# Mutational analysis of a minibinder against a DUF4398 domain-containing protein

The binder covered a largely helical surface of its target, a DUF4398 domain-containing protein, where a strip of aromatic side chains ran between acidic residues at either end. All structures and binding outcomes described here were computed, and none was measured.

Target sequence: MKQILIIACTFLFVACGPDRARLRTELQSIEAEMVQLRIAAEQQRAQMDQAEFNVFIGSFAAGYGATSGDYELAKDGVGTAVDSSRQYDVSKYSHEQLKQRYDTLATRRTEIVTQLN

Starting binder sequence: SEKAQKLFKRIVEKAIKEEVGGDDEEEVEKALEKLVKKMIRYLKSFGKSKNSSIEKLMYKLFEKLFGS

In silico complex, binder last:
């Protein structure tokens, strides 16, 4: 009777202790990753803004060059708009991936915080 | 980027060179006003789904040139 109770209490303490330490370690890792993801997402958003400006300028140069007979300007404008459109799409996809991971970690963070309380 | 900045400079230089009749500062200002109006008109056709820093930049430029 006493030995079974001691063993049960030991298992309860061991299960609670290691689990809380593991959860706190995971929480710290998650919070560190969330900071890095937010920084990376802000960088991707800035690249999207730059690409949008480049698409606008390139597209305007294409039309302005073509209507004024400046075909070198028009060609360079088209090239810039196409390249910048591809850069926009790459940066947008990257931003969406970073956001999805951030939201997944935020959910996991909330679950861990709840379990620790 | 470098490419877009170079293109913008070429557009501005071309608009100034094609001004009506001279090197007058008033005619340069008119040429730039006309260019900015064309760019704003094009921006409106560009679509509202991209109402980002480009739109704000163009409206700020317009306000600097023609209003407060």
């Amino acid at each position: 009777m006493k030995q079974i109770l001691i063993i049960a209490c030991t298992f309860l303490f061991v299960a609670c202790g290691p689990d809380r330490a593991r959860l706190r370690t995971e929480l710290q890792s998650i919070e560190a990753e969330m900071v890095q993801l937010r920084i990376a997402a802000e960088q991707q958003r800035a690249q999207m803004d730059q690409a949008e400006f480049n698409v606008f300028i390139g597209s305007f140069a294409a039309g302005y060059g073509a209507t004024s007979g400046d075909y070198e300007l028009a060609k360079d404008g088209v090239g810039t708009a196409v390249d910048s459109s591809r850069q926009y799409d790459v940066s947008k996809y990257s931003h969406e991936q970073l956001k999805q991971r951030y939201d997944t970690l935020a959910t996991r963070r909330t679950e861990i915080v709840t379990q620790l309380n | 980027s470098e490419k877009a900045q170079k293109l913008f400079k070429r557009i501005v230089e071309k608009a100034i060179k094609e001004e009506v009749g001279g090197d007058d500062e008033e005619e340069v200002e008119k040429a730039l006003e006309k260019l900015v109006k064309k760019m704003i008109r094009y921006l409106k056709s560009f679509g509202k789904s991209k109402n980002s820093s480009i739109e704000k930049l163009m409206y700020k430029l317009f306000e600097k040139l023609f209003g407060s």

In the starting model, helix 1 of the 68-residue binder lay against target Ile57, Phe60, Ala61 and Tyr64 and formed salt bridges to Asp70, Asp76 and Asp83. Helix 2 covered target Phe56 and Phe60, while helix 3 reached Glu52, Phe53 and Phe56. Each step mutated the working design, meaning the best binder found so far, and was compared with it. Mutations were carried forward only where stated.

Step 1. Predicted affinity after A4R, M39I and I54D turned out far lower. Binder Ala4 had rested against target Asn54 and Ile57, Met39 against Phe56 and Phe60, and Ile54 against Glu52, Phe53 and Phe56. The variant could not be placed reliably. Crowding by arginine or repulsion between aspartate and target Glu52 were plausible causes, though neither was isolated.

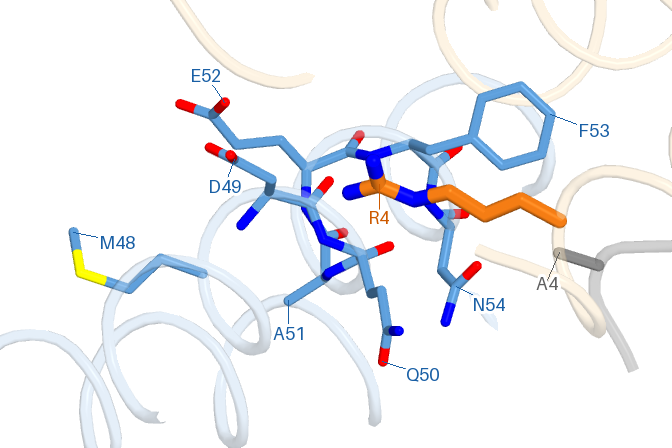
A4R, overlaid on the earlier pose near target Gln50, Phe53 and Asn54, with the old side chain gray, the new one orange and target residues blue. Dashes in these pictures mark polar contacts in a single prediction; some don't hold up in repeat predictions, and the text doesn't count them.

Step 2. The pair E18D and K38H roughly matched the working design in predicted binding. In helix 2, histidine preserved the contact of Lys38 with target Phe60. Shortening binder Glu18 removed only glancing contacts with target Tyr64 and Ser68. Binder Lys14 also lost its salt bridge to target Asp70, apparently at little cost.

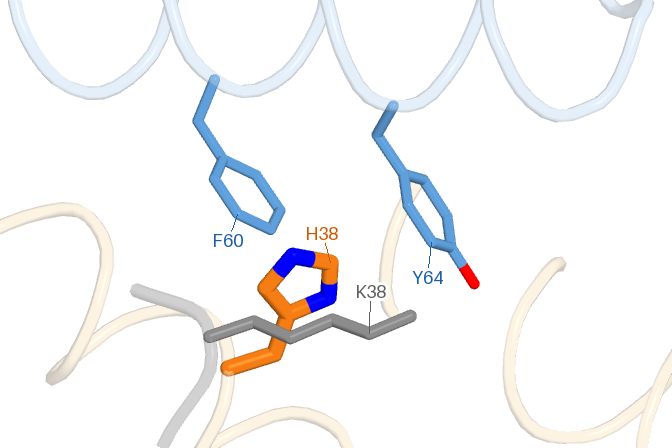
K38H beside target Phe60 and Tyr64.

Step 3. With the working design as the baseline, L7Y, K14P and K38F sharply lowered predicted affinity. No dependable binding mode remained. Binder Leu7 had fitted against target Ala61, Asp76 and Thr80, Lys14 against Tyr64 and Asp70, and Lys38 against Phe60. Proline may have disrupted helix 1, and tyrosine may have been too large for the leucine site.

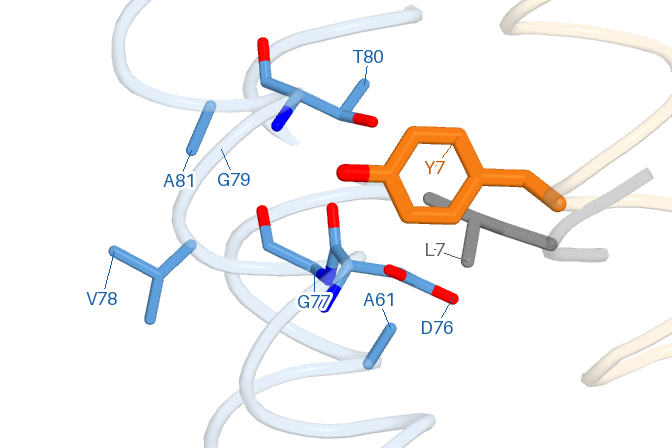
L7Y, overlaid on the earlier pose near target Ala61, Asp76 and Thr80.

Step 4. The expected effect of I54V and L57K was stronger binding. In helix 3, the smaller Val54 retained target Phe56 but gave up Glu52 and Phe53. Lys57 lay against target Phe53, as leucine had, and added a hydrogen bond to the Asp49 backbone, while binder Leu61 also reached Phe53. Lysine may have suited this edge by combining a hydrocarbon stem with a polar tip. Both mutations were carried forward.

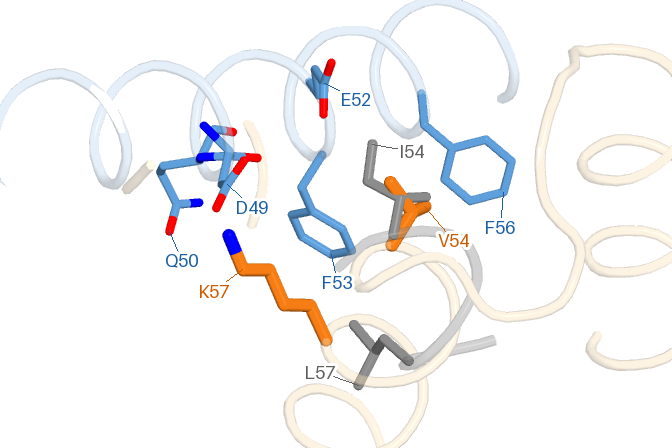
I54V and L57K beside target Asp49, Glu52, Phe53 and Phe56.

Step 5. Computed affinity following S1L, L43V and K57L was much lower. Binder Ser1 had hydrogen-bonded through its backbone to target Asn54, Leu43 had touched Phe56, and Lys57 had engaged Asp49 and Phe53. The variant's placement was uncertain, and the loss could not be assigned to any one change.

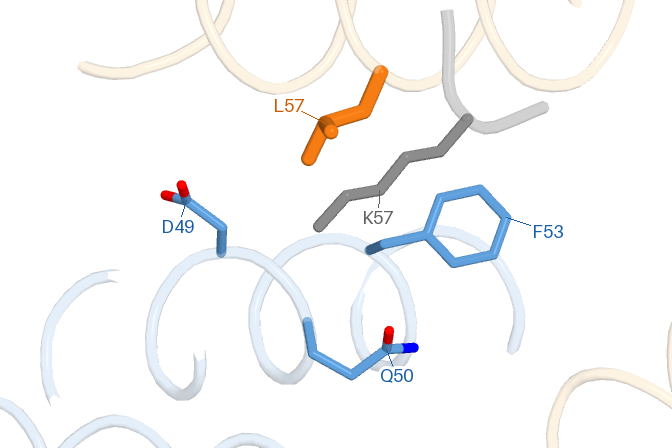
K57L beside target Asp49, Gln50 and Phe53.

Step 6. The pair M39L and L43V fell far short of the working design in predicted binding. Both original helix 2 residues had contacted target Phe56, and Met39 also reached Phe60. The replacements were still hydrophobic yet gave no reliable complex, suggesting that side-chain shape, or valine's weaker preference for helices, mattered here.

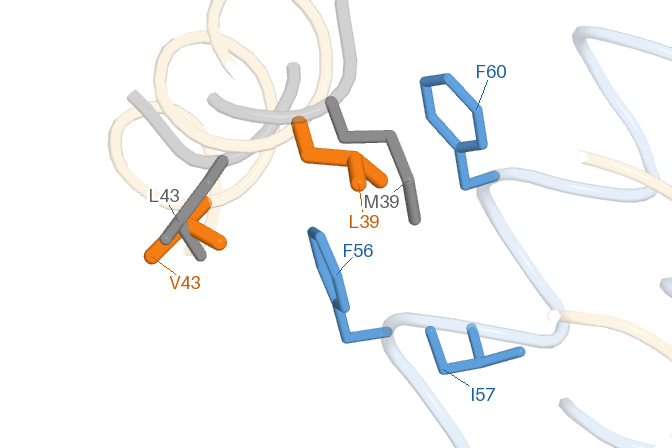
M39L and L43V beside target Phe56, Ile57 and Phe60.

Step 7. Relative to the working design, K3R and A15L lowered modelled affinity. In helix 1, Arg3 kept the salt bridge to target Asp83 and added packing and a hydrogen bond with Thr80. Binder Leu15, like alanine, only grazed target Tyr64. These contacts did not explain the decline.

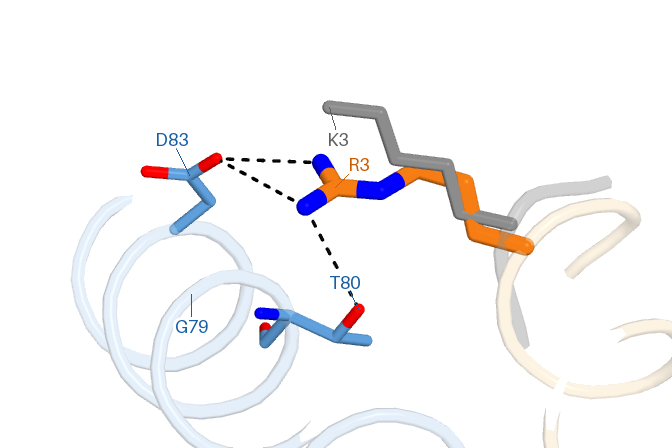
K3R beside target Gly79, Thr80 and Asp83.

Step 8. The predicted effect of K57V was weaker binding. Valine still touched target Phe53 but could not make lysine's hydrogen bond to the Asp49 backbone. New contacts from neighboring binder residues to target Glu52 and Phe53 did not compensate. This single mutation suggested that the site preferred a long, polar-tipped side chain to a short, branched one.

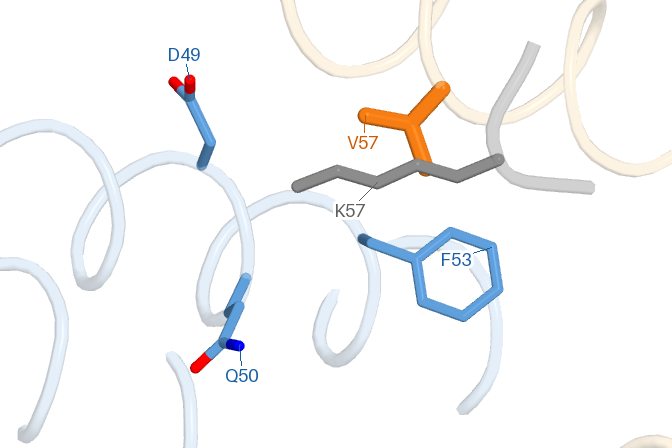
K57V beside target Asp49, Gln50 and Phe53.

Step 9. Predicted affinity after K3R, I11L and K38I came out lower. Binder Leu11 retained target Phe60, Ala61 and Tyr64 but lacked isoleucine's contact with Leu73. Binder Arg3 again bonded to target Thr80 and Asp83, and Ile38 stayed on Phe60. Elsewhere, contacts with target Asn54 and Val55 disappeared while others formed, leaving the cause unclear.

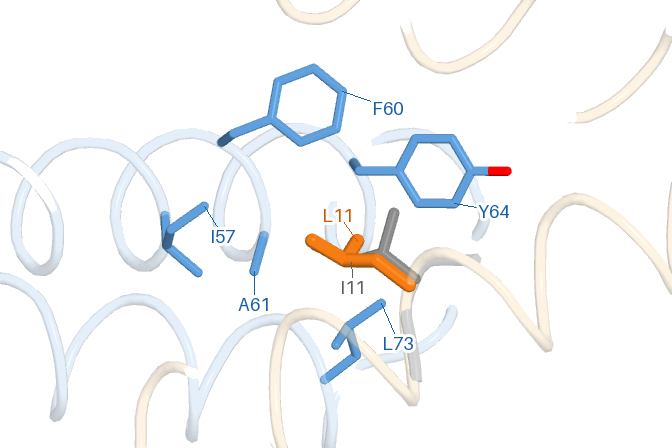
I11L among target Phe60, Ala61, Tyr64 and Leu73.

Step 10. The set A4R, R10K and M39F greatly underperformed the working design in computed binding. No trustworthy pose emerged. Binder Arg10 had touched target Leu73 and paired with Asp76, and lysine conserved its charge. Added bulk seemed the likelier problem, either where binder Ala4 had met target Asn54 and Ile57 or where Met39 had met Phe56 and Phe60.

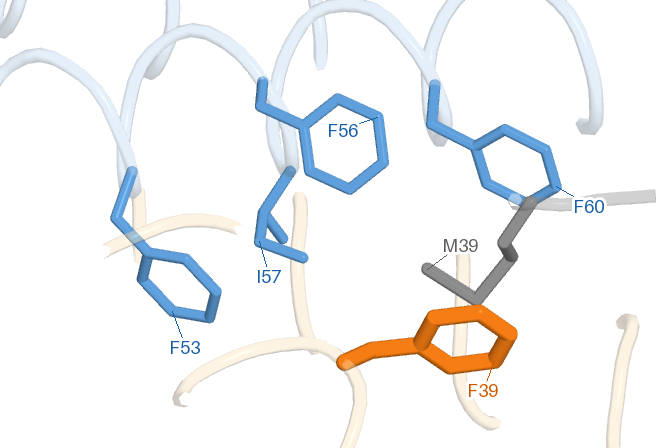
M39F, overlaid on the earlier pose near target Phe56, Ile57 and Phe60.

Step 11. Together, K57E, K64E and G67F kept predicted affinity near that of the working design. Binder Glu57 stayed against target Phe53 without the bond to Asp49, while binder Asn51 and Ser53 gained contacts with target Glu52 and Asp49, respectively. Binder positions 64 and 67 made no lasting contact before or after. A positive charge at position 57 thus seemed dispensable in this combination.

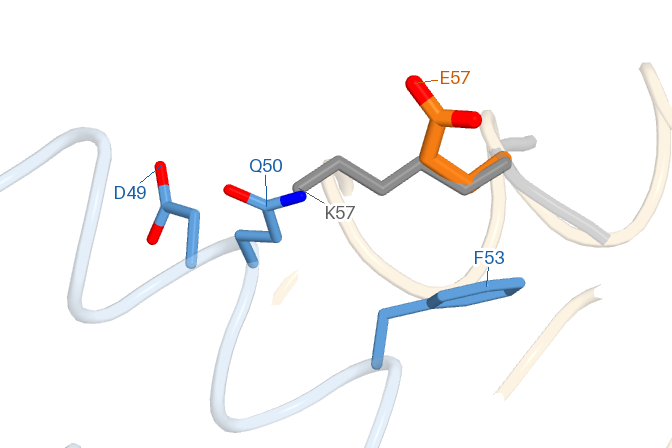
K57E beside target Asp49, Gln50 and Phe53.

Step 12. The expected result of R10K, M58Y and L61M was much weaker binding. Binder Lys10 retained target Leu73 and Asp76, and Met61 retained Phe53. Where binder Met58 had touched only target Phe56, tyrosine also lay against Glu52 and Phe53 and hydrogen-bonded to their backbone. However, binder Phe46 and Val54 lost target Phe56, suggesting that the larger ring displaced its neighbors.

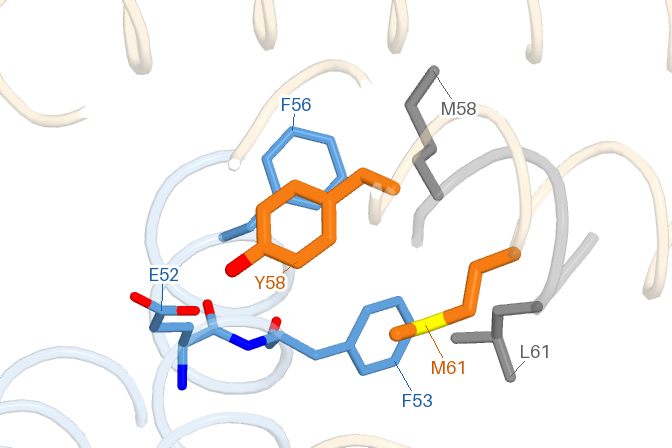
M58Y and L61M near target Glu52, Phe53 and Phe56, with the old binder overlaid on the new pose.

Step 13. Modelled affinity following F46M turned out higher. In helix 2, methionine retained target Phe56 and gave up Val55, while binder Tyr42 gained a hydrogen bond to target Ser59. A flexible side chain may have fitted the aromatic surface more comfortably than a rigid ring. The mutation was carried forward.

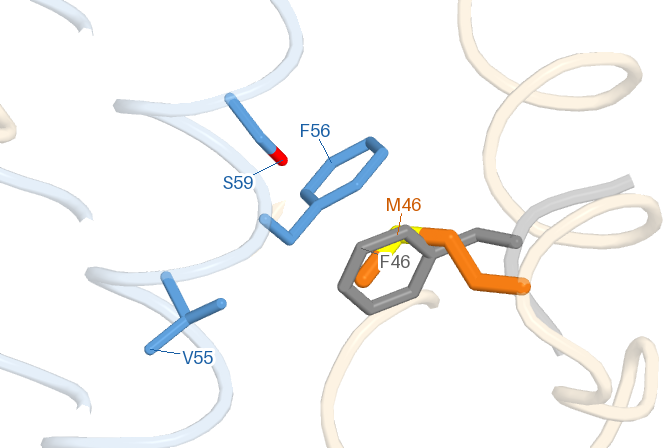
F46M beside target Val55, Phe56 and Ser59.

Step 14. The mutation I11E ranked far below the working design in predicted binding. Binder Ile11 had nestled among target Phe60, Ala61 and Tyr64, and the variant had no well-defined bound position. Burying a charged carboxylate in this nonpolar patch probably cost more in lost hydration than the site could repay.

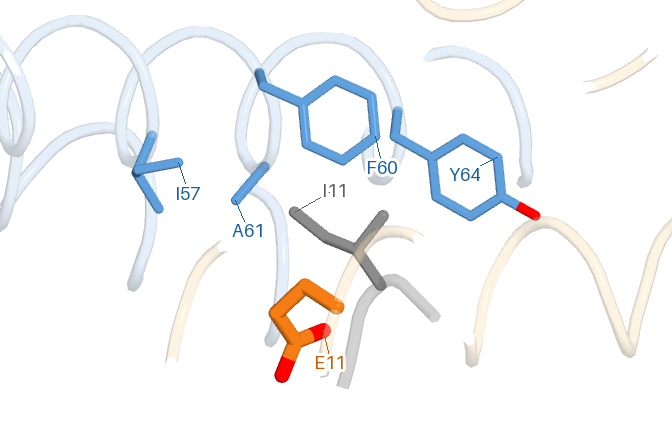
I11E among target Ile57, Phe60, Ala61 and Tyr64.

Step 15. Against the working design, Y42N and K48H reduced computed affinity. Binder Tyr42 had spanned target Phe56, Ser59 and Phe60, whereas asparagine reached only Phe60 and lacked the hydrogen bond to Ser59. Binder loop residue 48 had no stable contact in either form, so removal of the ring was the likelier cause.

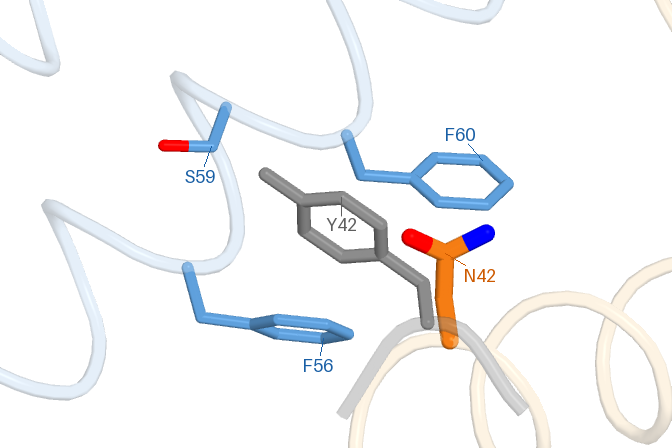
Y42N beside target Phe56, Ser59 and Phe60.

Step 16. Binding was predicted to weaken with I11Y, M39L and Y42S. Binder Tyr11 preserved contacts with target Phe60, Ala61 and Tyr64, although nearby Ala4 and Arg10 lost some packing. Binder Leu39 and Ser42 both lost target Phe56 and retained only Phe60. Poorer coverage of Phe56 plausibly contributed.

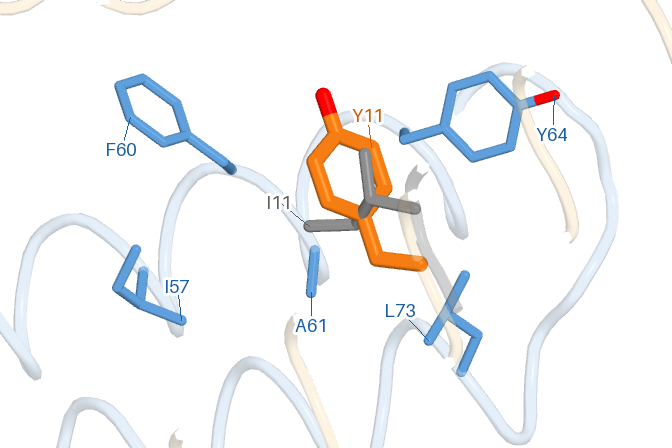
I11Y among target Phe60, Ala61, Tyr64 and Leu73.

Step 17. Predicted affinity after Y42F, K48S and N51E came out higher. Binder Phe42 covered target Phe56, Ser59 and Phe60 without tyrosine's hydrogen bond, suggesting that the ring mattered more than the hydroxyl. Binder positions 48 and 51 made no persistent contact before or after. Binder Lys50 gained a salt bridge to target Glu52 and Met58 reached Phe53, while Lys57 lost its bond to Asp49. The individual contributions were unresolved, and all three mutations were carried forward.

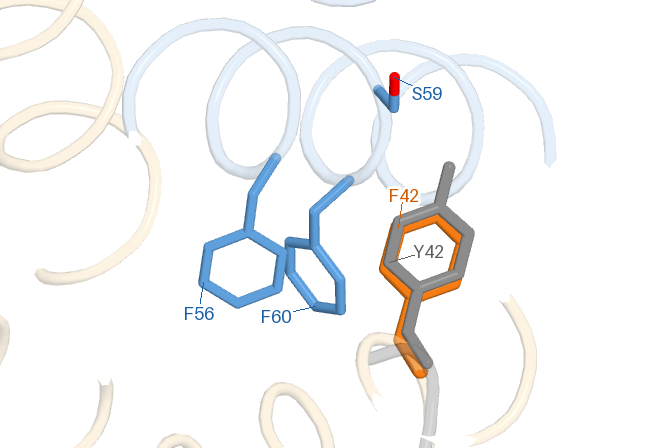
Y42F beside target Phe56, Ser59 and Phe60.

Step 18. The pair M39V and L43Y trailed the working design by a wide margin in modelled binding. Binder Val39 retained target Phe60 but lost Phe56, which Tyr43 touched as leucine had. Binder Phe8, Met58 and Leu61 lost contacts with target Ile57, Phe56 and Phe53, respectively. Reshaping helix 2 therefore appeared to disturb both other helices.

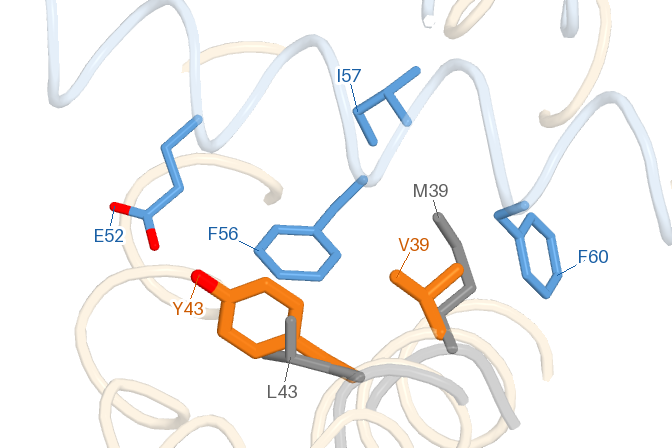
M39V and L43Y beside target Phe56, Ile57 and Phe60.

The best design overall came from step 17 and carried Y42F, F46M, K48S, N51E, I54V and L57K. Its predicted binding was far better than that of the starting binder, and its interface was modelled with confidence.

Final binder sequence: SEKAQKLFKRIVEKAIKEEVGGDDEEEVEKALEKLVKKMIRFLKSMGSSKESSVEKKMYKLFEKLFGS

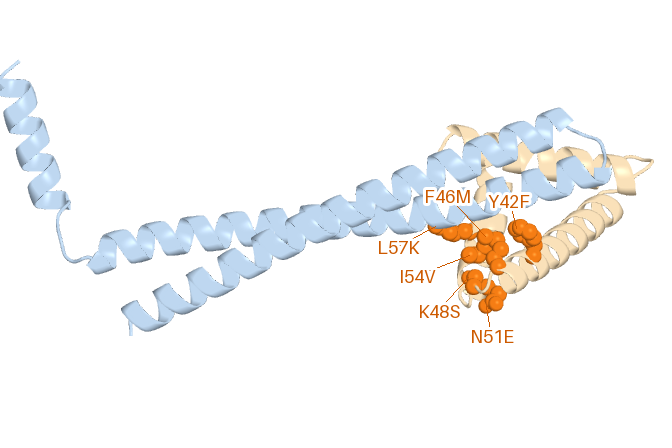
The final complex, with the target pale blue, the binder pale orange and side chains that differ from the start shown as orange spheres.

The predictions favored closely fitted hydrophobic coverage of target Phe53, Phe56, Phe60 and Tyr64. On the binder, this meant a nonpolar Ile11, an aromatic ring at position 42 and a flexible methionine at 46, with Val54 alongside. They also favored retaining a small Ala4 and the aliphatic Leu7, Met39, Leu43 and Met58, although these were changed only in combinations. At the edge of the interface, position 57 did best with a long, polar-tipped side chain, and binder Lys3, Arg10, Lys14 and Lys50 complemented target Asp83, Asp76, Asp70 and Glu52, respectively.

The clearest changes to avoid, according to the predictions, were glutamate at binder position 11 and valine at 57. Combined mutations also argued against proline in helix 1, added bulk at 4, 7 or 58, small polar residues at 42, and reshaping 39 and 43. Additional hydrogen bonds did not reliably improve predicted binding, whereas variants that lost packing against target Phe56 consistently fared worse.